# Reasoning Through a Binder for an HD Domain-Containing Protein

The target is an HD domain-containing protein from Metazoa, and the sequence used may be one domain of it.

Target sequence: MSKSVDEIIRLYKQYGDTNYLGEAVTKTQHSIQCAQIAEAEGSDIQVIIGALLHDIGHLIGLDEQTASMVTEGEDLGAKDHDILGSDYLKQIGFPSKICEIVKGHVQAKRYLVFKYPEYYSRLSDASKMTLEHQGGNMSENEASQFENSPLFETIISMRRWDEQAKNPEIPDNDIENYRNYLQQVINM

Starting binder sequence: SAEELERRFEGAFRRGEALFERGDIPAASRLMGAVAWRVKEVRELLPPEARERIRRRAEELKRLAEEIERRLGEPDPSLPGLIRALAFIVRAAS

The two are predicted to dock like this:
């Protein structure tokens, strides 16, 4: 049994019960709902796990903040949670496809703001401010490169799932149910 | 089409039953969670008769899972999640 899979499960069990962005779901519920939607759409196992883990950077950041709170640290910014999560998964041996989905889900927001002007107007003030820290509206060159990436369609879908996965009516599920999937994808 | 959607749901329920019968409760729970999302997404596209067939299939599996939960002193930890997913499907298809 992989120690890396145990550590991922621990992060969700220890930090995942906190509220997700003021929504009626926890961070763990949000993550599992993304994976459920990905699976419902017929995605392969790597895409399903990319969806499950897309926000793992927030949990990693909370773990690091807990270790430093002895010194009365300030509120942890989730500025680069996509990069933090992607780098973490790469370091422990996850396939590059999963790492790219995790890294790309924030870029999808930047792209959609570029592509659909009405999308920006629907963002909350917090989402608009977060967008600015994450690089802002994509330039035309950035959008063209993003559109031509091999995972473009998957990463756009990931953003859609991210937006949908806020439904408190969907029953709780257990992160342990994904242990076998996590074990399968690691070192693929 | 509504017919294709219903065939896919029936296939998913058969697969979920097979997983449940062989004791792979985590896999059954993952599959029924995905089915719950799909039913929620497409229920307006399904005629009432198809929705009723889906409801009955989910109710049948839910009843079996509940019986196993009651009979075992320490059932698989994934079983409550499976039961909740099936209960949601019953409500969504009603």
């Amino acid at each position: 049994m992989s120690k890396s899979v145990d550590e991922i499960i621990r992060l969700y069990k220890q930090y995942g019960d906190t509220n997700y962005l003021g929504e009626a779901v926890t961070k763990t519920q949000h993550s599992i709902q993304c994976a459920q939607i990905a699976e419902a759409e017929g995605s392969d196992i790597q895409v399903i796990i990319g969806a499950l883990l897309h926000d793992i950077g927030h949990l990693i950041g909370l773990d690091e903040q807990t270790a430093s709170m002895v010194t009365e640290g300030e509120d942890l910014g989730a500025k680069d949670h996509d990069i933090l999560g992607s780098d973490y998964l790469k370091q422990i041996g996850f396939p590059s496809k999963i790492c790219e989905i995790v890294k790309g889900h924030v870029q999808a927001k930047r792209y959609l703001v570029f592509k659909y002007p009405e999308y920006y107007s629907r963002l909350s003030d917090a989402s608009k401010m977060t967008l600015e820290h994450q690089g802002g509206n994509m330039s035309e060159n950035e959008a063209s490169q993003f559109e031509n990436s091999p995972l473009f369609e998957t990463i756009i879908s990931m953003r859609r799932w991210d937006e949908q996965a806020k439904n408190p009516e969907i029953p709780d599920n257990d992160i342990e149910n994904y242990r076998n999937y996590l074990q399968q994808v690691i070192n693929m | 089409s509504a017919e294709e959607l219903e065939r896919r749901f029936e296939g998913a329920f058969r697969r979920g039953e097979a997983l449940f019968e062989r004791g792979d409760i985590p896999a059954a729970s993952r599959l029924m969670g995905a089915v719950a999302w799909r039913v929620k997404e497409v229920r307006e596209l399904l005629p009432p008769e198809a929705r009723e067939r889906i409801r009955r299939r989910a109710e049948e599996l839910k009843r079996l899972a509940e019986e196993i939960e009651r009979r075992l002193g320490e059932p698989d930890p994934s079983l409550p999640g499976l039961i909740r997913a099936l209960a949601f499907i019953v409500r969504a298809a009603s």

Nobody has measured binding here: the structures and the effects of every mutation are computed by a structure prediction model.

## Step 1

Problem: The starting design is the current lead. On its helix 2, A34 sits against the target's E39 and A40; on helix 4, F88 lies against the target's E169, I170 and P171. What happens with A to G at position 34 and F to Y at position 88?

Solution: The pair is predicted to bind far more weakly, so the lead stays. The model no longer places either residue reliably, leaving no new contacts to compare. G removes a small nonpolar side chain and Y adds a polar hydroxyl to a ring in a largely greasy spot; either may contribute, and the step cannot separate them.

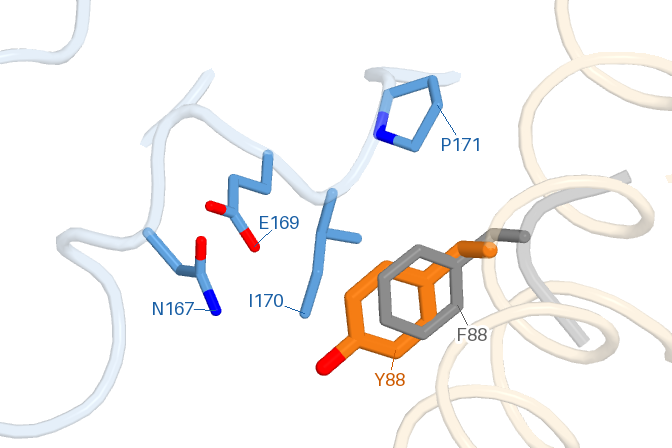
F88Y beside the target's N167, E169, I170 and P171, with the old side chain in gray, the new one in orange and the target's residues in blue. The close-ups each come from a single predicted structure, whose polar contacts are dashed; only those that persist from model to model count as bonds in the text.

## Step 2

Problem: G33 on helix 2 only grazes the target's Q36, and G81 on helix 4 has no steady contact. What do G to F at position 33 and G to R at position 81 do?

Solution: This double mutant ranks far worse and is dropped. Again the binding pose becomes unreliable. Both mutations replace the smallest residue with a bulky one, so crowding is a plausible cause, though not one the model shows directly.

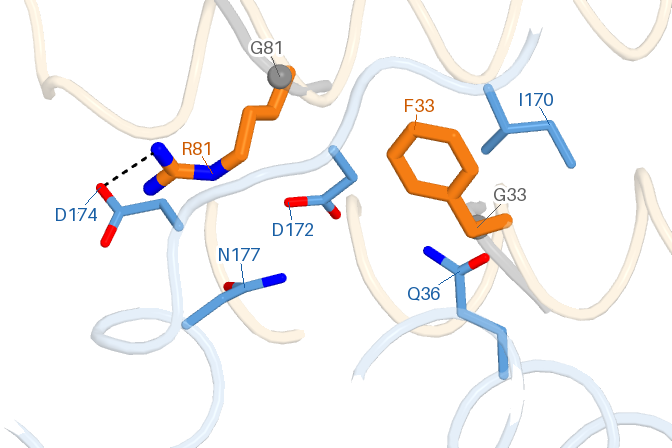
G81R and G33F, with the target's Q36, I170, D172, D174 and N177.

## Step 3

Problem: Position 81 is tried again, now G to S, alongside K to A at position 40. K40, on helix 2, lightly meets the target's N167 and I170. Is this better?

Solution: Yes, the pair is computed to be favorable and becomes the current lead. S81 now touches the target's N173 and hydrogen-bonds to its N177, while A40 keeps only a light touch on I170. A small polar side chain probably suits this polar patch, but K40A changes at the same time and may share the effect. A close approach between the binder's E41 and the target's E41, two like charges, also disappears.

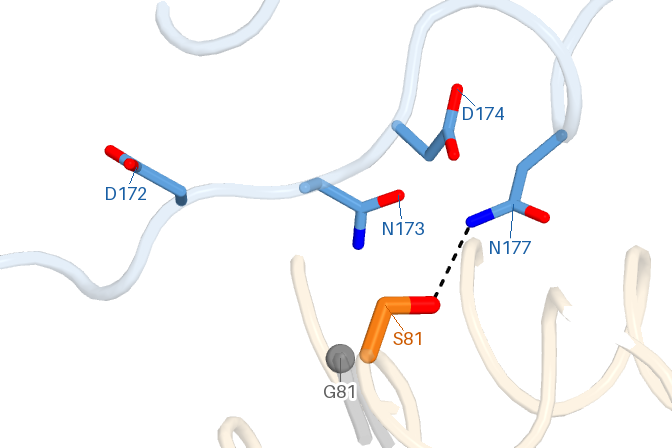
G81S, with the target's D172, N173, D174 and N177.

## Step 4

Problem: S29 on helix 2 hydrogen-bonds to the target's N173 and N177 through its side chain, and to N173 through its backbone as well. V39, on the same helix, touches nothing on the target. What follows from S to A at position 29 and V to F at position 39?

Solution: The new version ranks better and is carried forward. A29 gives up the side-chain bonds but keeps the backbone bond to N173; F39 still makes no steady contact. The contacts do not explain a gain that comes with fewer hydrogen bonds.

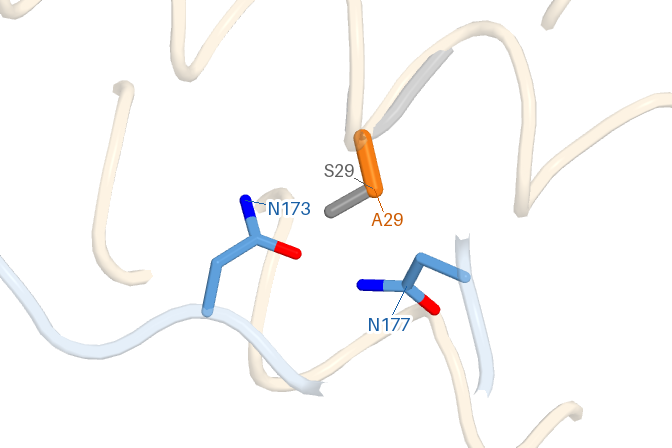
S29A, with the target's N173 and N177.

## Step 5

Problem: W37 on helix 2 lies against the target's Q33, I37, Q164, N167 and I170, and F88 still covers E169, I170 and P171. How does the lead take W to L at position 37 and F to R at position 88?

Solution: Badly: it is predicted to bind far more weakly, and the lead is kept. Neither new residue is placed reliably. Two large aromatic surfaces vanish together, and a charged R is a poor match for I170 and P171, so the loss is unsurprising, but it cannot be divided between the two.

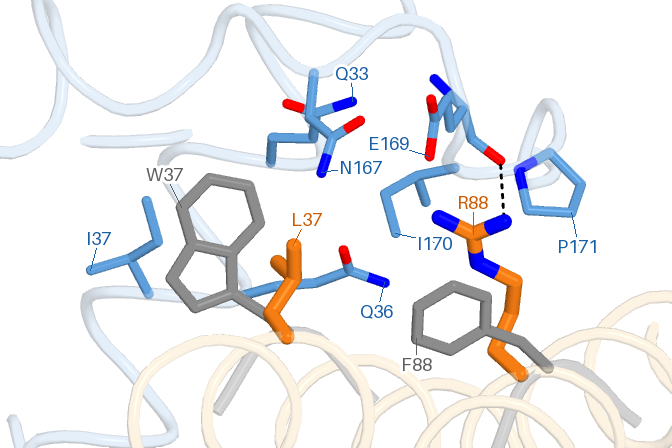
W37L and F88R, with the target's Q33, Q36, I37, N167, E169, I170 and P171.

## Step 6

Problem: The binder's E41, at helix 2, skims the target's Q164. S81 touches N173 and hydrogen-bonds to N177 and to the backbone of D174. Try E to N at position 41 and S to T at position 81.

Solution: The combination is computed to be strongly unfavorable and is rejected. T81 still touches N173 but loses both hydrogen bonds, N41 has no steady contact, and A29's backbone bond to N173 goes too. A new salt bridge from the binder's R38 to the target's E41 does not make up for this. The extra methyl of T may fit less well than S, though E41N clouds the reading.

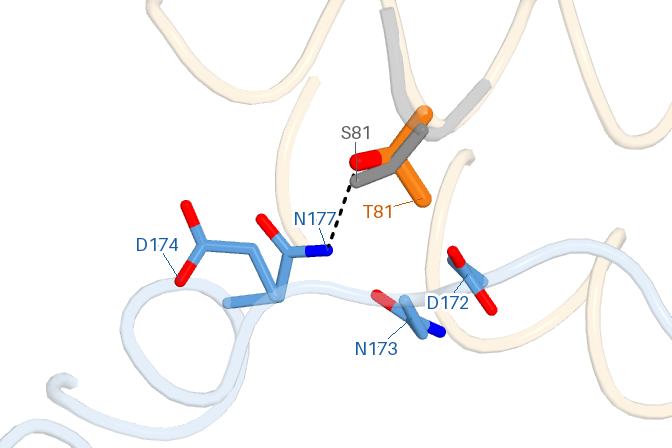
S81T, with the target's D172, N173, D174 and N177.

## Step 7

Problem: A12 and A18 both lie on helix 1, and neither has a steady contact with the target. Do A to M at position 12 and A to E at position 18 matter?

Solution: They do: the double mutant is predicted to bind more tightly and becomes the current lead. M12 and E18 still make no steady contact themselves. Elsewhere, R8 gains a hydrogen bond to the backbone of the target's A40, and W37 gains one to Q33. Any influence of the mutations is therefore indirect, and its route is not shown.

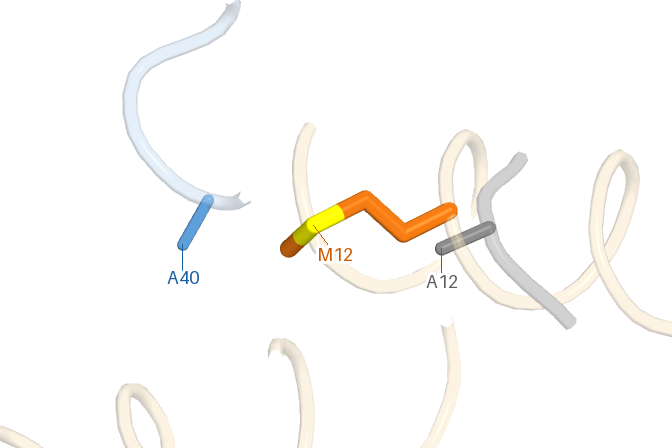
A12M, with the target's A40.

## Step 8

Problem: A29 holds its backbone bond to N173. Its neighbor R30 hydrogen-bonds to the backbone of N177 and lies along N177, Y178 and Y181. What do A to I at position 29 and R to V at position 30 do?

Solution: They rank far worse, and the lead stands. I29 now leans on N177 and loses the backbone bond to N173; V30 keeps its three neighbors but not its hydrogen bond. The bonds from S81 to N177 and from R84 to the backbone of D172 are also lost. Bulk at position 29 may disturb this polar edge, but R30V changes too.

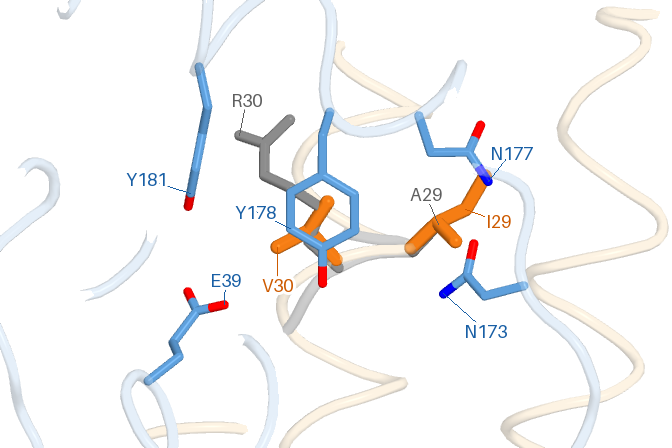
R30V and A29I, with the target's E39, N173, N177, Y178 and Y181.

## Step 9

Problem: A to I at position 29 returns, this time with S to F at position 78. S78, on helix 4, hydrogen-bonds to N177. Does the new partner change the picture?

Solution: No, this version is also computed to be strongly unfavorable and is set aside. I29 again trades its backbone bond for contact with N177, and the bonds made by S81 and R84 are again missing. F78 only brushes N177, since its large nonpolar ring cannot replace the hydrogen bond of S.

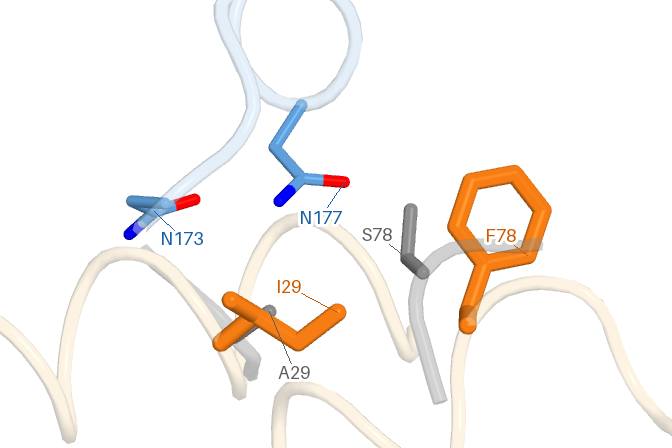
A29I and S78F, with the target's N173 and N177.

## Step 10

Problem: A34 now nestles against Q36, E39 and A40, and R84 on helix 4 hydrogen-bonds to the backbone of D172. Consider A to L at position 34 and R to I at position 84.

Solution: The pair is predicted to bind far more weakly and is not adopted. The pose is no longer reliable. L may be too large where A fits closely, and I cannot form R's hydrogen bond; which matters more is unknown.

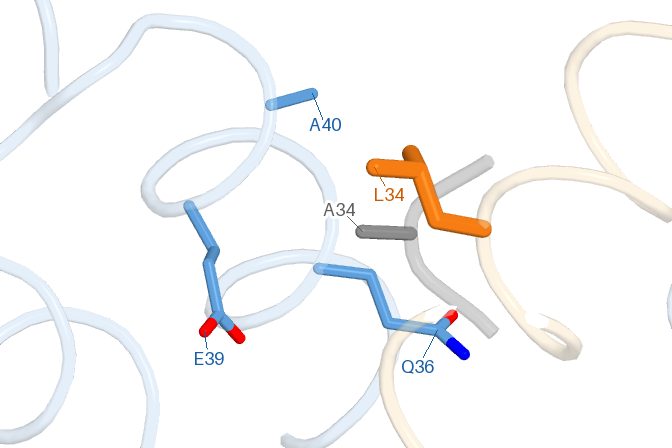
A34L, with the target's Q36, E39 and A40.

## Step 11

Problem: R38 on helix 2 lightly meets A40, and F88 lies against E169 and P171. What is the effect of R to L at position 38 and F to I at position 88?

Solution: It ranks far worse, leaving the lead unchanged. L38 keeps the same light contact, while I88 holds P171 but drops E169. The bonds from A29 to N173 and from R84 to D172 disappear as well. The loss of the aromatic ring is a likely contributor, not a proven one.

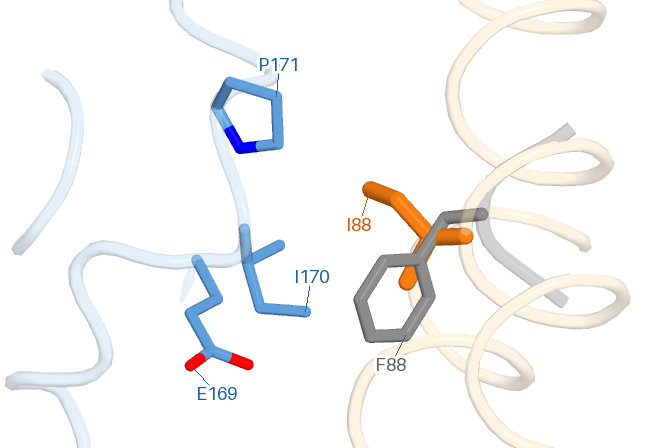
F88I, with the target's E169, I170 and P171.

## Step 12

Problem: Next come A to K at position 29 and F to M at position 88. Can a long charged side chain serve at the first site, or a flexible nonpolar one at the second?

Solution: Together they are computed to be strongly unfavorable, and the lead remains. Neither residue is placed with confidence. M is nonpolar like F but has no ring, and K is much larger than A, so both sites remain suspects.

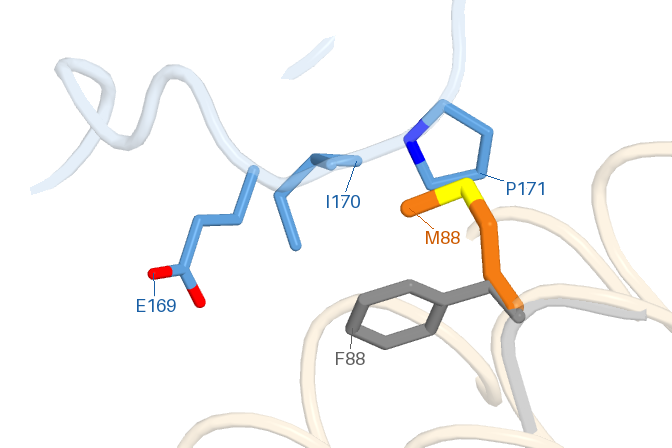
F88M laid onto the earlier design's pose, with the target's E169, I170 and P171.

## Step 13

Problem: R8 on helix 1 hydrogen-bonds to the backbone of A40. Test R to Q at position 8 with A to V at position 29.

Solution: The result is predicted to bind far more weakly and is discarded. Q8 has no steady contact, and V29 touches N177 but loses the backbone bond to N173, as I29 does. W37's bond to Q33 is gone too. Q is shorter than R and uncharged, which may explain its failure to reach A40.

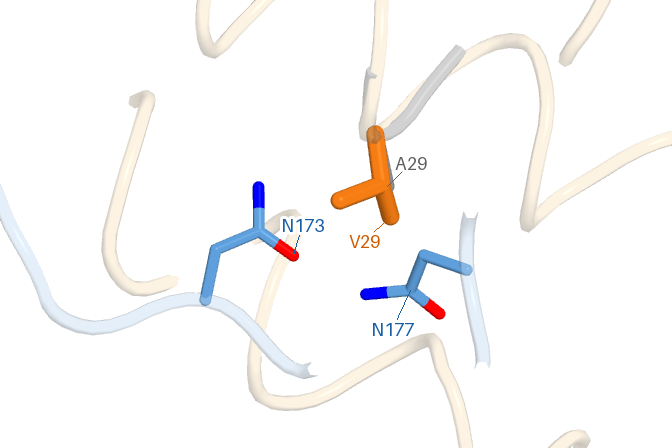
A29V, with the target's N173 and N177.

## Step 14

Problem: R to V at position 30 returns without a change at position 29. Its partner is A to L at position 36, a helix 2 site that barely meets I170. Where does this land?

Solution: It ranks about level with the lead, so it is not carried forward. V30 loses the bond to the backbone of N177 but still covers N177, Y178 and Y181, and L36 gains contact with I170 and P171. S78's bond to N177 is lost, while W37 swaps its bond to Q33 for one to Q36. New nonpolar contact may offset lost hydrogen bonds.

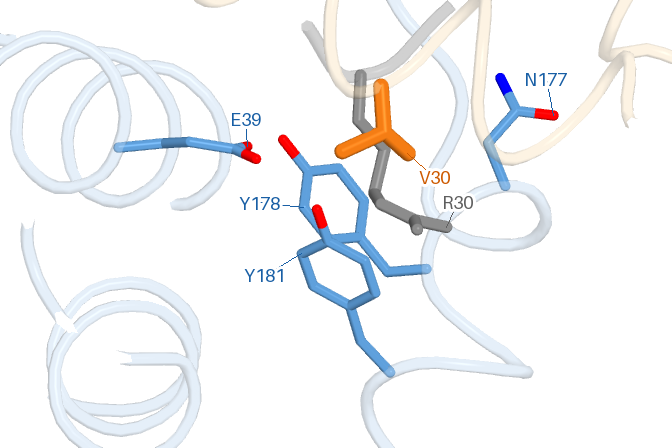
R30V, with the target's E39, N177, Y178 and Y181.

## Step 15

Problem: W to L at position 37 is tried again, now with R to L at position 8. Does W37 prove replaceable?

Solution: Not in this pairing, which is computed to be strongly unfavorable; the lead holds. L37 still touches Q33, Q36, I37 and I170, but it loses Q164 and the hydrogen bond to Q33, which a nonpolar side chain cannot make. L8 only grazes A40, without R's bond.

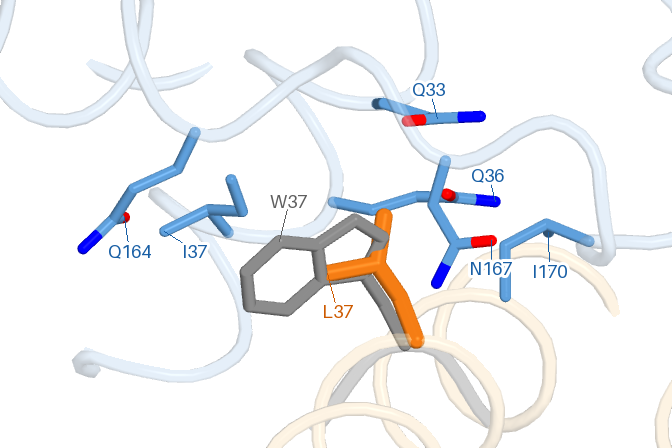
W37L, with the target's Q33, Q36, I37, Q164, N167 and I170.

## Step 16

Problem: Finally, R to E at position 8 reverses a charge, and A to T at position 85 alters a helix 4 residue that lightly meets P171. What is the outcome?

Solution: The double mutant ranks far worse and is turned down. E8 loses the bond to the backbone of A40, close to the target's own E39 and E41, where a negative charge is likely unwelcome. T85 adds only a slight touch on N173.

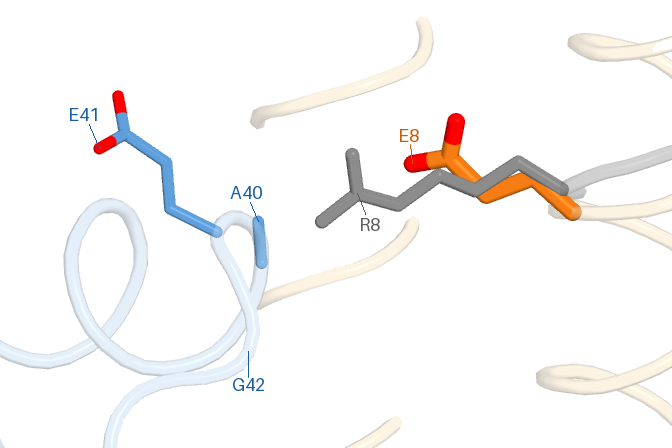
R8E, with the target's A40, E41 and G42.

## The final design

The lead from step 7 is the overall best, and it is predicted to bind far more tightly than the starting design. It carries A12M, A18E, S29A, V39F, K40A and G81S.

Final binder sequence: SAEELERRFEGMFRRGEELFERGDIPAAARLMGAVAWRFAEVRELLPPEARERIRRRAEELKRLAEEIERRLGEPDPSLPSLIRALAFIVRAAS

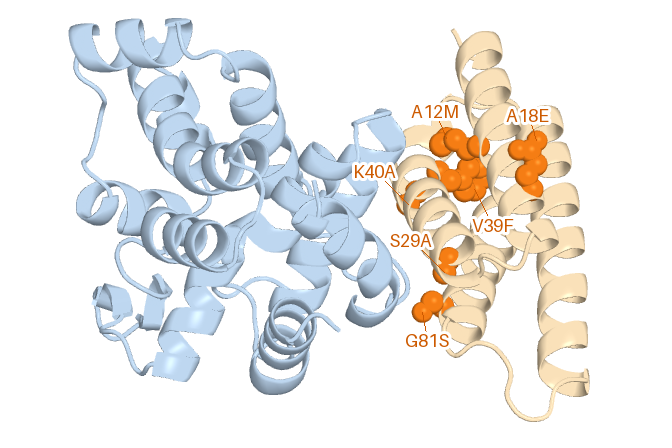
The whole final complex, with the target in pale blue, the binder in pale orange and the side chains that differ from the start as orange spheres.

## What this target wants from a binder

The predictions favor large aromatic side chains at two positions. W37 covers Q33, I37, Q164 and I170, and both trials of L there fare far worse. F88 covers E169 and P171, and Y, R, I and M all fail there. Every one of these trials includes a second mutation, so the pattern is suggestive rather than proven.

Around N173 and N177, the predictions favor small residues. A suits position 29, where I, V and K each accompany a large loss; I and V also lose the backbone bond to N173. S suits position 81 better than R or T appears to, and S78 offers a hydrogen bond that F cannot. A34 also seems best left small but not absent, since both G and L coincide with unreliable poses.

R8 and R84 reach backbone on the target, at A40 and D172. Q, L and E at position 8 and I at position 84 all appear in far weaker designs, so keeping R is the safer choice. R30 looks more negotiable: V is part of one heavy loss, but also of one draw.

What to avoid, then, is bulk at positions 29 and 34, loss of the aromatic rings at 37 and 88, and negative charge at position 8, near the target's E39 and E41. The gains that come with mutations at 12, 18 and 39, which touch nothing on the target, are a reminder that contacts alone do not explain every prediction.